The target was a GNAT family N-acetyltransferase from Burkholderiaceae.

Target sequence: MTITTRLLDAADAARFQTLRLRAVDTAPTSFLPTLDEESQVPVDEFATRITPTRERAVFGAFDGDTLVGITGVRRDARVKIAHKATIWGVFVDPAYRGQGIAQTLLESATAHAAQAWQCKQLMLCVNEVNTTAERLYASQGFVRFGTEPRSMFFDGRFYDEHHMVKTLA

Starting binder: SSEEIFRQLAEAAVKAIEEFKRTGDPRQADVIRELLKIAERSGLTKSQYEAFKSFGEYILKKIKEEQQ

Here is the predicted structure of the unmutated complex.
């Protein structure tokens, strides 16, 4: 099985939305929208969210024509903060885990921020319960620099989020 | 529009899996199978149909696994 990685565009909107719905369903503490909230978003809005601009890009991992993994990267292009980018929405289909797909997606997003946007810093947050993802991010050079208390309320409890940063050369 | 049809199908599928989570009623799989039939004939683009089919199959697998 050969997994390829590429930048998504507007033609991928339905693929993106359905994998995003699976992500929200599979890992509710890793994604802010509820399944109900994300299901009500029109495909046109997803097309806008994934269309590359100076401020955003989304990468997908494919098994043939099937989207099996995603990650987004975004920044604010205002001059004082344009050097910083944020990783968001990292998800790999459980059936495809353990193959380095999330690592490859993160590498692609990192390269985009560094090369296309000349960013000097990459950031993300990870829910306190998602220790597997935190270990992955640490292996990619991210370092925890803070913890946001009570960042998310879900299923009757509050969750803290760890904030991590990676310096780009 | 095909975009509105896709949105309505996605909402219905989400309601079915949410009802399954709430009640454990495996008959929600029948709801998903009917939605898949509707999707075949509803004027979706090929990409929209394949995406919805993939989501429907994910839900069917999840219901089957949670019954075991």
């Amino acid at each position: 099985m050969t997994i390829t990685t590429r930048l998504l565009d507007a033609a991928d909107a339905a693929r993106f939305q359905t994998l995003r719905l699976r992500a929200v369903d599979t890992a509710p503490t890793s994604f802010l929208p509820t399944l109900d909230e994300e299901s009500q978003v029109p495909v046109d809005e997803f097309a806008t969210r994934i269309t590359p601009t100076r401020e955003r890009a989304v990468f997908g991992a494919f098994d043939g024509d099937t989207l099996v993994g995603i990650t987004g990267v975004r920044r604010d292009a205002r001059v004082k903060i344009a050097h910083k980018a944020t990783i968001w929405g990292v998800f790999v289909d459980p059936a495809y885990r353990g193959q380095g797909i999330a690592q490859t997606l993160l590498e692609s997003a990192t390269a985009h921020a560094a090369q296309a946007w000349q960013c000097k810093q990459l950031m993300l947050c990870v829910n306190e319960v998602n220790t597997t993802a935190e270990r992955l991010y640490a292996s990619q050079g991210f370092v925890r620099f803070g913890t946001e208390p009570r960042s998310m309320f879900f299923d009757g409890r509050f969750y803290d989020e760890h904030h991590m940063v990676k310096t780009l050369a | 529009s095909s975009e509105e049809i896709f949105r309505q199908l996605a909402e219905a599928a989400v309601k079915a899996i949410e009802e399954f989570k709430r009640t454990g009623d495996p008959r929600q799989a029948d709801v998903i199978r009917e939605l898949l039939k509707i999707a075949e004939r509803s004027g979706l683009t090929k990409s929209q149909y394949e995406a919805f089919k993939s989501f429907g199959e994910y839900i069917l697998k999840k219901i089957k696994e949670e019954q075991q």

All structures and effects on binding here were computed, not measured, and reflect a prediction model's judgment of the interface.

## Position 17

Changing the binder's isoleucine 17 to glutamate was predicted to weaken binding. Ile17, on helix 1, had grazed target Asp25 and Leu35, and the mutant could not be placed reliably. A carboxylate probably sat badly between another acid and a hydrophobic side chain. The starting design remained the current lead.

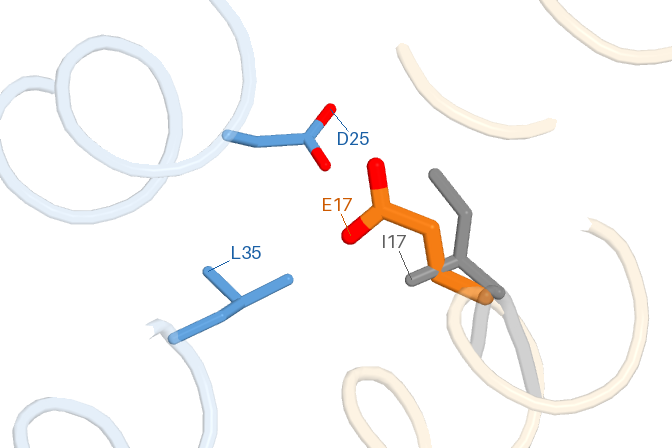
Isoleucine 17 to glutamate, overlaid on the earlier pose, with the old side chain gray, the new one orange, and target Asp25 and Leu35 blue. Only one of the repeated predictions is pictured each time, with dashes for its possible hydrogen bonds; the text counts only contacts that most of the models share.

## Positions 3 and 7

A mutant combining glutamate 3 to histidine and arginine 7 to serine scored below the current lead. Binder Glu3 had no consistent partner, whereas Arg7 had rested against target Gln40 and Pro42. Losing that long side chain was the likelier cause, but the mutations were not separated and the modelled complex was uncertain.

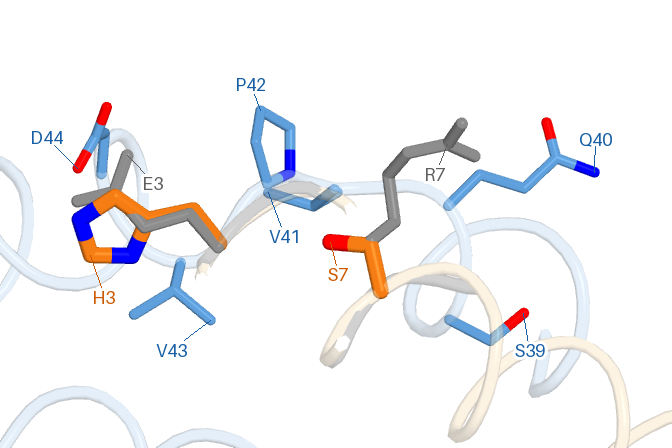
Glutamate 3 to histidine and arginine 7 to serine, overlaid on the earlier pose near target Gln40, Pro42 and Val43.

## Position 14

Valine 14 to asparagine was predicted to diminish binding. The binder's valine had nestled against target Leu35 and Ser39. No dependable pose emerged, but a polar amide plausibly made a poor partner for the leucine.

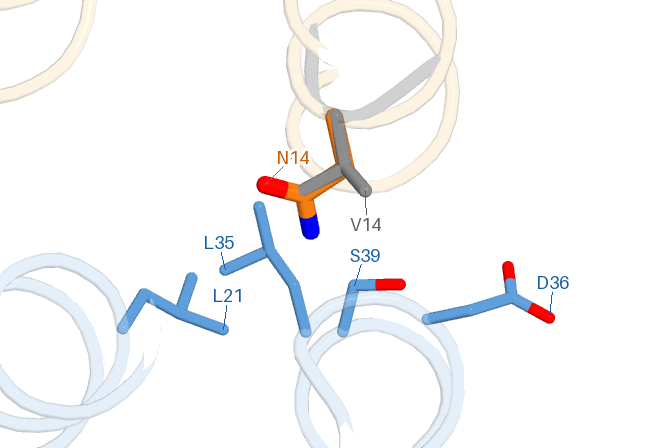
Valine 14 to asparagine, superposed on the earlier pose with target Leu21, Leu35, Asp36 and Ser39.

## Position 51

Mutating alanine 51 to phenylalanine gave a design that scored below the current lead. Ala51, on binder helix 3, had fitted against target Ala14 and Thr18. The mutant's placement was unclear, perhaps because a ring needed more room than this close approach allowed.

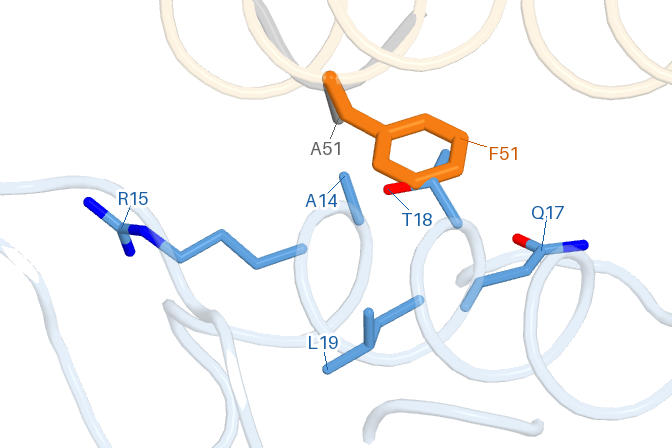
Alanine 51 to phenylalanine, overlaid on the earlier pose near target Ala14, Gln17 and Thr18.

## Position 55

With phenylalanine 55 changed to tryptophan, binding was predicted to weaken. Binder Phe55 had lain against target Thr18, Leu21 and Arg22, while the mutant found no convincing position. The larger indole may have overfilled that patch.

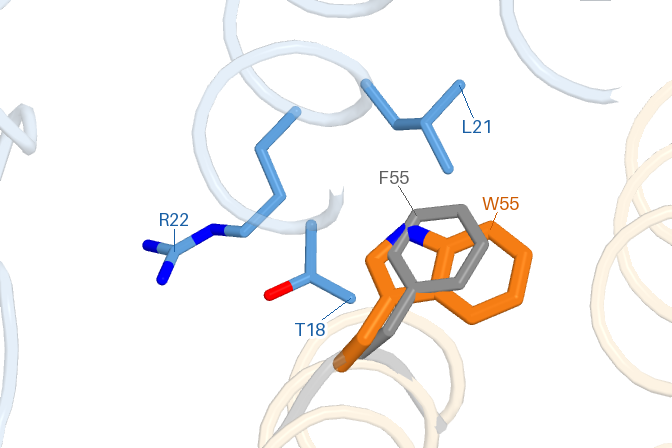
Phenylalanine 55 to tryptophan, set on the earlier pose with target Thr18, Leu21 and Arg22.

## Position 62

The lysine 62 to histidine mutant scored below the current lead, which was still the starting design. Binder Lys62 had formed a salt bridge with target Asp25. Histidine, shorter and mostly uncharged, probably could not replace it, though there was no trustworthy structure to check.

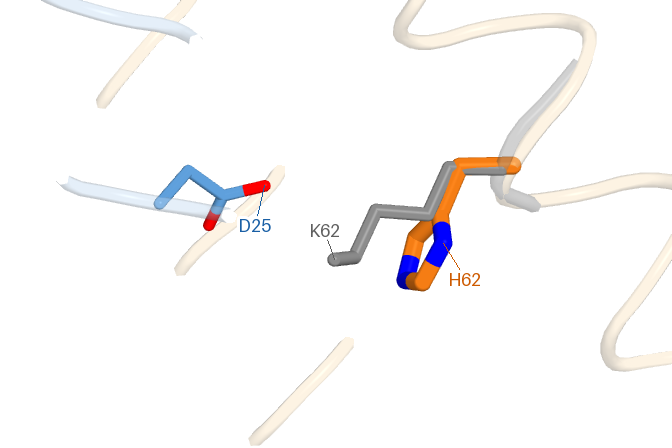
Lysine 62 to histidine, overlaid on the earlier pose beside target Asp25.

## Position 54

Serine 54 to glutamate was predicted to boost binding greatly, and this mutant became the current lead. Binder Ser54 had brushed target Arg22, while Glu54 only skimmed target Thr66. Elsewhere, binder Arg7 picked up target Val43, and binder Glu11 loosened against target Gln40. These shifts did not explain so large a gain. Attraction to the target's positive Arg22 was plausible, although this structure showed no salt bridge between them.

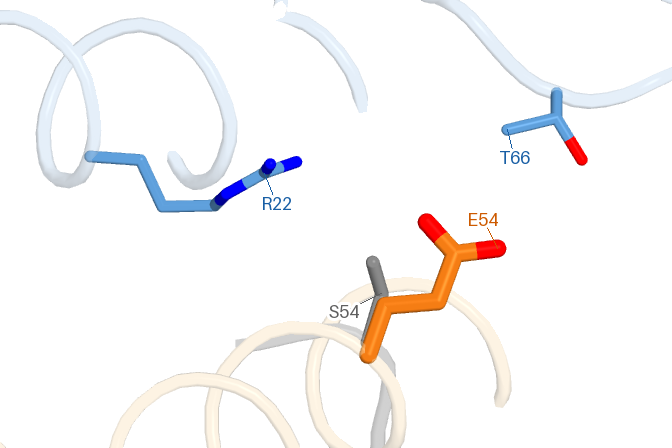
Serine 54 to glutamate, with target Arg22 and Thr66.

## Position 11

Glutamate 11 to methionine left predicted binding about the same and was not kept. The binder's methionine settled against target Ser39 and Gln40, which the glutamate had hardly reached. Binder Phe6 meanwhile lost its contact with target Gln17, possibly offsetting the closer fit.

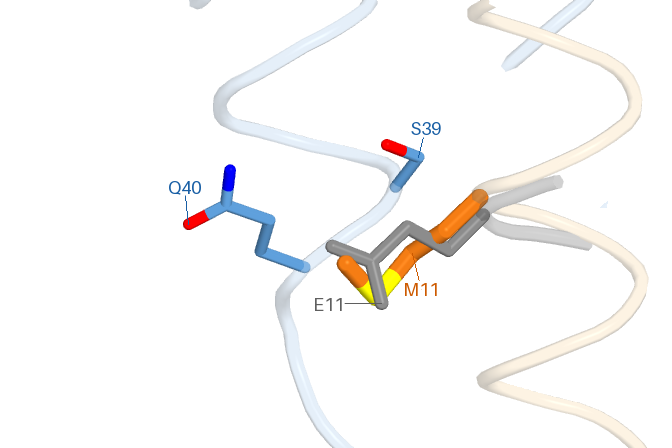
Glutamate 11 to methionine, with target Ser39 and Gln40.

## Position 17 again

The isoleucine 17 to leucine mutant scored about level with the current lead, which stayed in place. Both side chains made only glancing contact with target Asp25 and Leu35, consistent with a swap that preserved size and hydrophobicity. Binder Phe6 and Arg7 lost their packing against target Gln17 and Val43, respectively, at no evident cost.

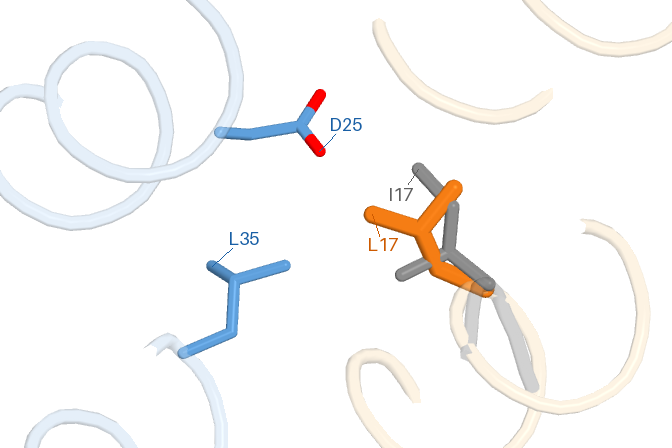
Isoleucine 17 to leucine, with target Asp25 and Leu35.

## Positions 10 and 11

Together, alanine 10 to leucine and glutamate 11 to methionine were predicted to strengthen binding, and both were carried forward. Binder Leu10 pressed against target Gln17 and Leu21, which alanine had only grazed, and Met11 again covered target Ser39 and Gln40. Binder Arg7 gained a hydrogen bond to the target's Gln40 backbone, while binder Phe6, Arg7 and Val14 lost packing against target Gln17, Val43 and Leu21, respectively.

Since Met11 alone had changed little in the same background, the gain pointed to Leu10 filling a gap, either by itself or in concert with the methionine.

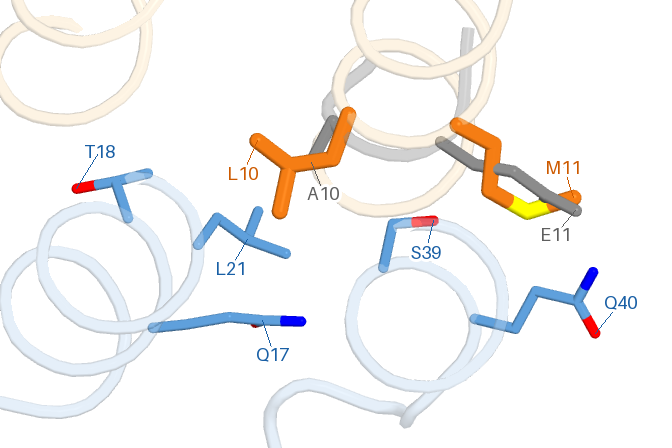
Alanine 10 to leucine and glutamate 11 to methionine, with target Gln17, Leu21, Ser39 and Gln40.

## Positions 10 and 55

Pairing leucine 10 to alanine with phenylalanine 55 to tyrosine produced a mutant that scored far below the current lead. Both original side chains had leaned on target Leu21, and the new complex could not be modelled with confidence. Alanine presumably reopened the gap, while tyrosine may have forced a hydroxyl into a snug site. Their shares of the loss were unresolved.

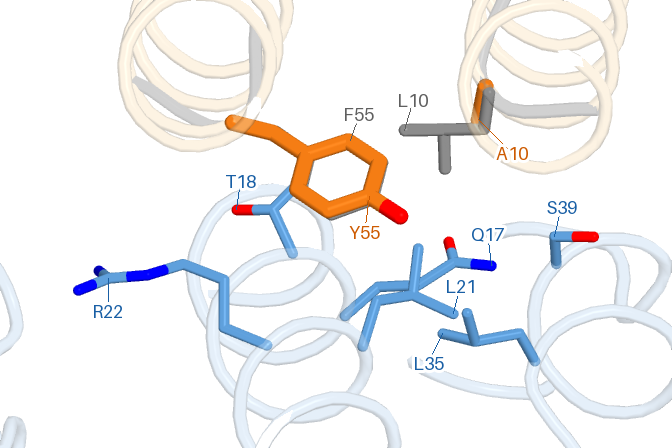
Leucine 10 to alanine and phenylalanine 55 to tyrosine, overlaid on the earlier pose near target Gln17, Thr18, Leu21 and Arg22.

## Positions 10 and 58

Leucine 10 to isoleucine plus tyrosine 58 to asparagine was predicted to diminish binding sharply. Binder Tyr58 had packed against target Arg22 and Asp25 and hydrogen-bonded to Asp25 and Thr26. Asparagine was probably too short to do the same, and isoleucine's different branching may have disturbed the fit at target Gln17 and Leu21. With two mutations and no reliable pose, neither could be singled out.

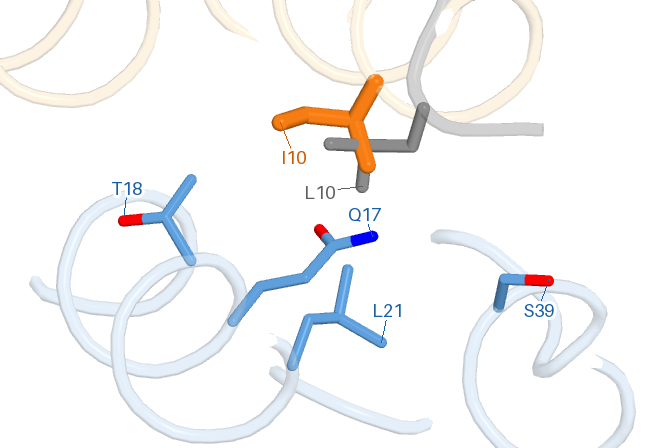
Leucine 10 to isoleucine, with target Gln17, Thr18, Leu21 and Ser39.

## Position 18

The glutamate 18 to asparagine mutant scored above the current lead and replaced it. Binder Glu18 had rested on target Leu35 but held its negative charge near target Asp25. Neutral Asn18 instead hydrogen-bonded to target Asp36, likely trading a repulsion for an attraction. Binder Phe6, Arg7 and Val14 also gained packing against target Val43, Pro42 and Asp36, respectively.

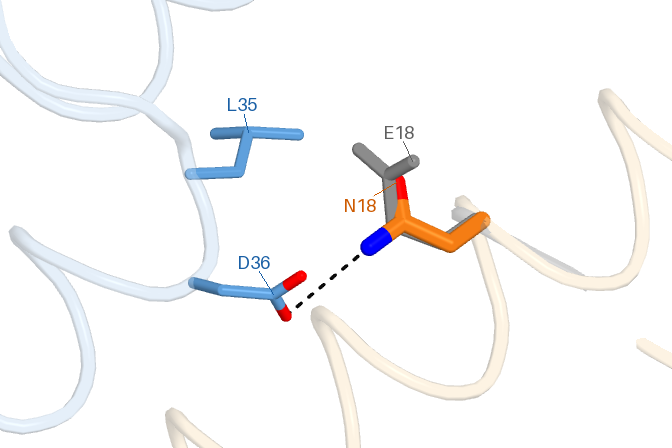
Glutamate 18 to asparagine, with target Leu35 and Asp36.

## Positions 3 and 17

Combining glutamate 3 to alanine with isoleucine 17 to leucine was predicted to boost binding, so both entered the current lead. Binder Glu3 had lain against target Val43, whereas Ala3 only brushed Val43 and Asp44. Binder Leu17 now sat more closely against target Asp25 and Leu35 than isoleucine had. That fit may have helped, as may removing an acid near target Asp44. Leu17 had made little difference in an earlier background, but neither mutation was tested alone in this one.

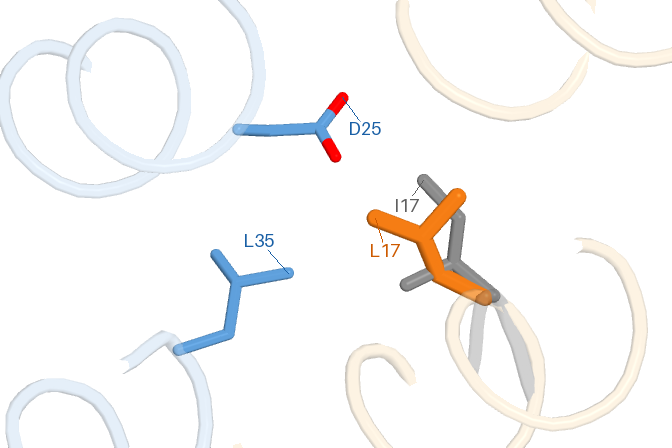
Isoleucine 17 to leucine, beside target Asp25 and Leu35.

## Positions 58 and 62

A mutant carrying tyrosine 58 to valine and lysine 62 to glutamate scored far below the current lead. Its placement was uncertain, but valine's side chain could not supply the tyrosine's hydrogen bonds to target Asp25 and Thr26, and glutamate replaced Asp25's salt-bridge partner with a like charge. Either or both could have caused the drop.

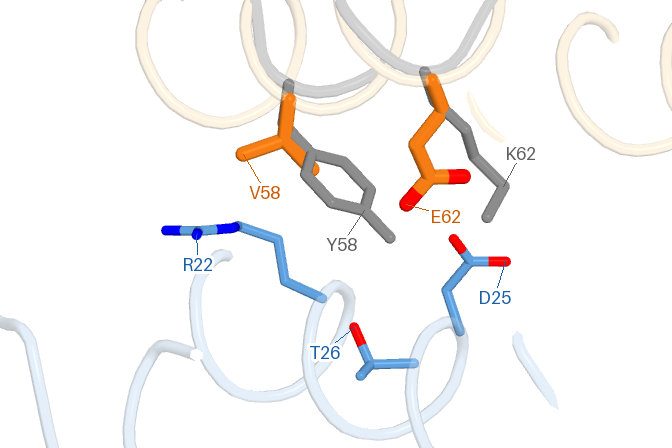
Tyrosine 58 to valine and lysine 62 to glutamate, superposed on the earlier pose with target Arg22, Asp25 and Thr26.

## Positions 11 and 60

After methionine 11 to isoleucine and leucine 60 to isoleucine, predicted binding was essentially unchanged, and neither was kept. Binder Ile11 retained the packing against target Gln40 but not Ser39, and position 60 had no consistent target contact with either side chain. Both sites appeared to tolerate a similar hydrophobic residue.

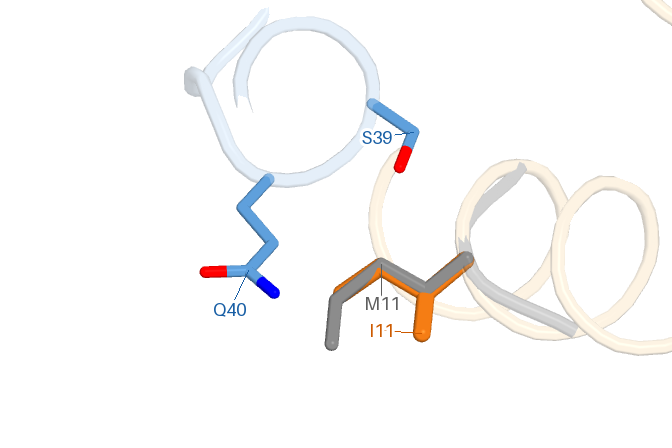
Methionine 11 to isoleucine, with target Ser39 and Gln40.

## What the predictions favored

The best design scored far above the start and differed from it by carrying Ala3, Leu10, Met11, Leu17, Asn18 and Glu54.

Final binder: SSAEIFRQLLMAAVKALNEFKRTGDPRQADVIRELLKIAERSGLTKSQYEAFKEFGEYILKKIKEEQQ

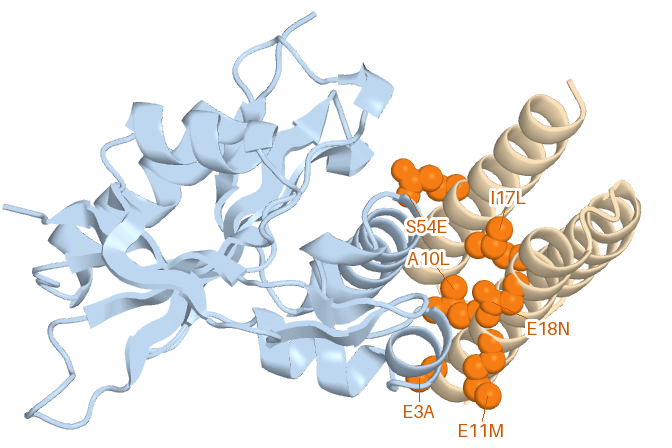
The whole final complex, with the target pale blue, the binder pale orange, and side chains that differ from the start as orange spheres.

In this confidently modelled interface, binder helices 1 and 3 carried the contacts. On helix 1, the predictions favored aliphatic side chains at Leu10, Val14 and Leu17, covering target Leu21 and Leu35, with neutral Asn18 bonding to target Asp36. Binder Phe6, Arg7 and the more tolerant position 11 extended the packing along target Ser39 to Val43.

On helix 3, they favored a small Ala51, a plain phenyl ring at Phe55 and a hydrogen-bonding aromatic at Tyr58, though Tyr58 was only changed in double mutants. Charges were complementary: binder Lys21 and Lys62 paired with target Asp25, and binder Glu54 formed a salt bridge with target Arg22 in the final model.

The predictions argued against extra bulk at binder positions 51 and 55, a polar amide at 14, and acidic side chains near target Asp25.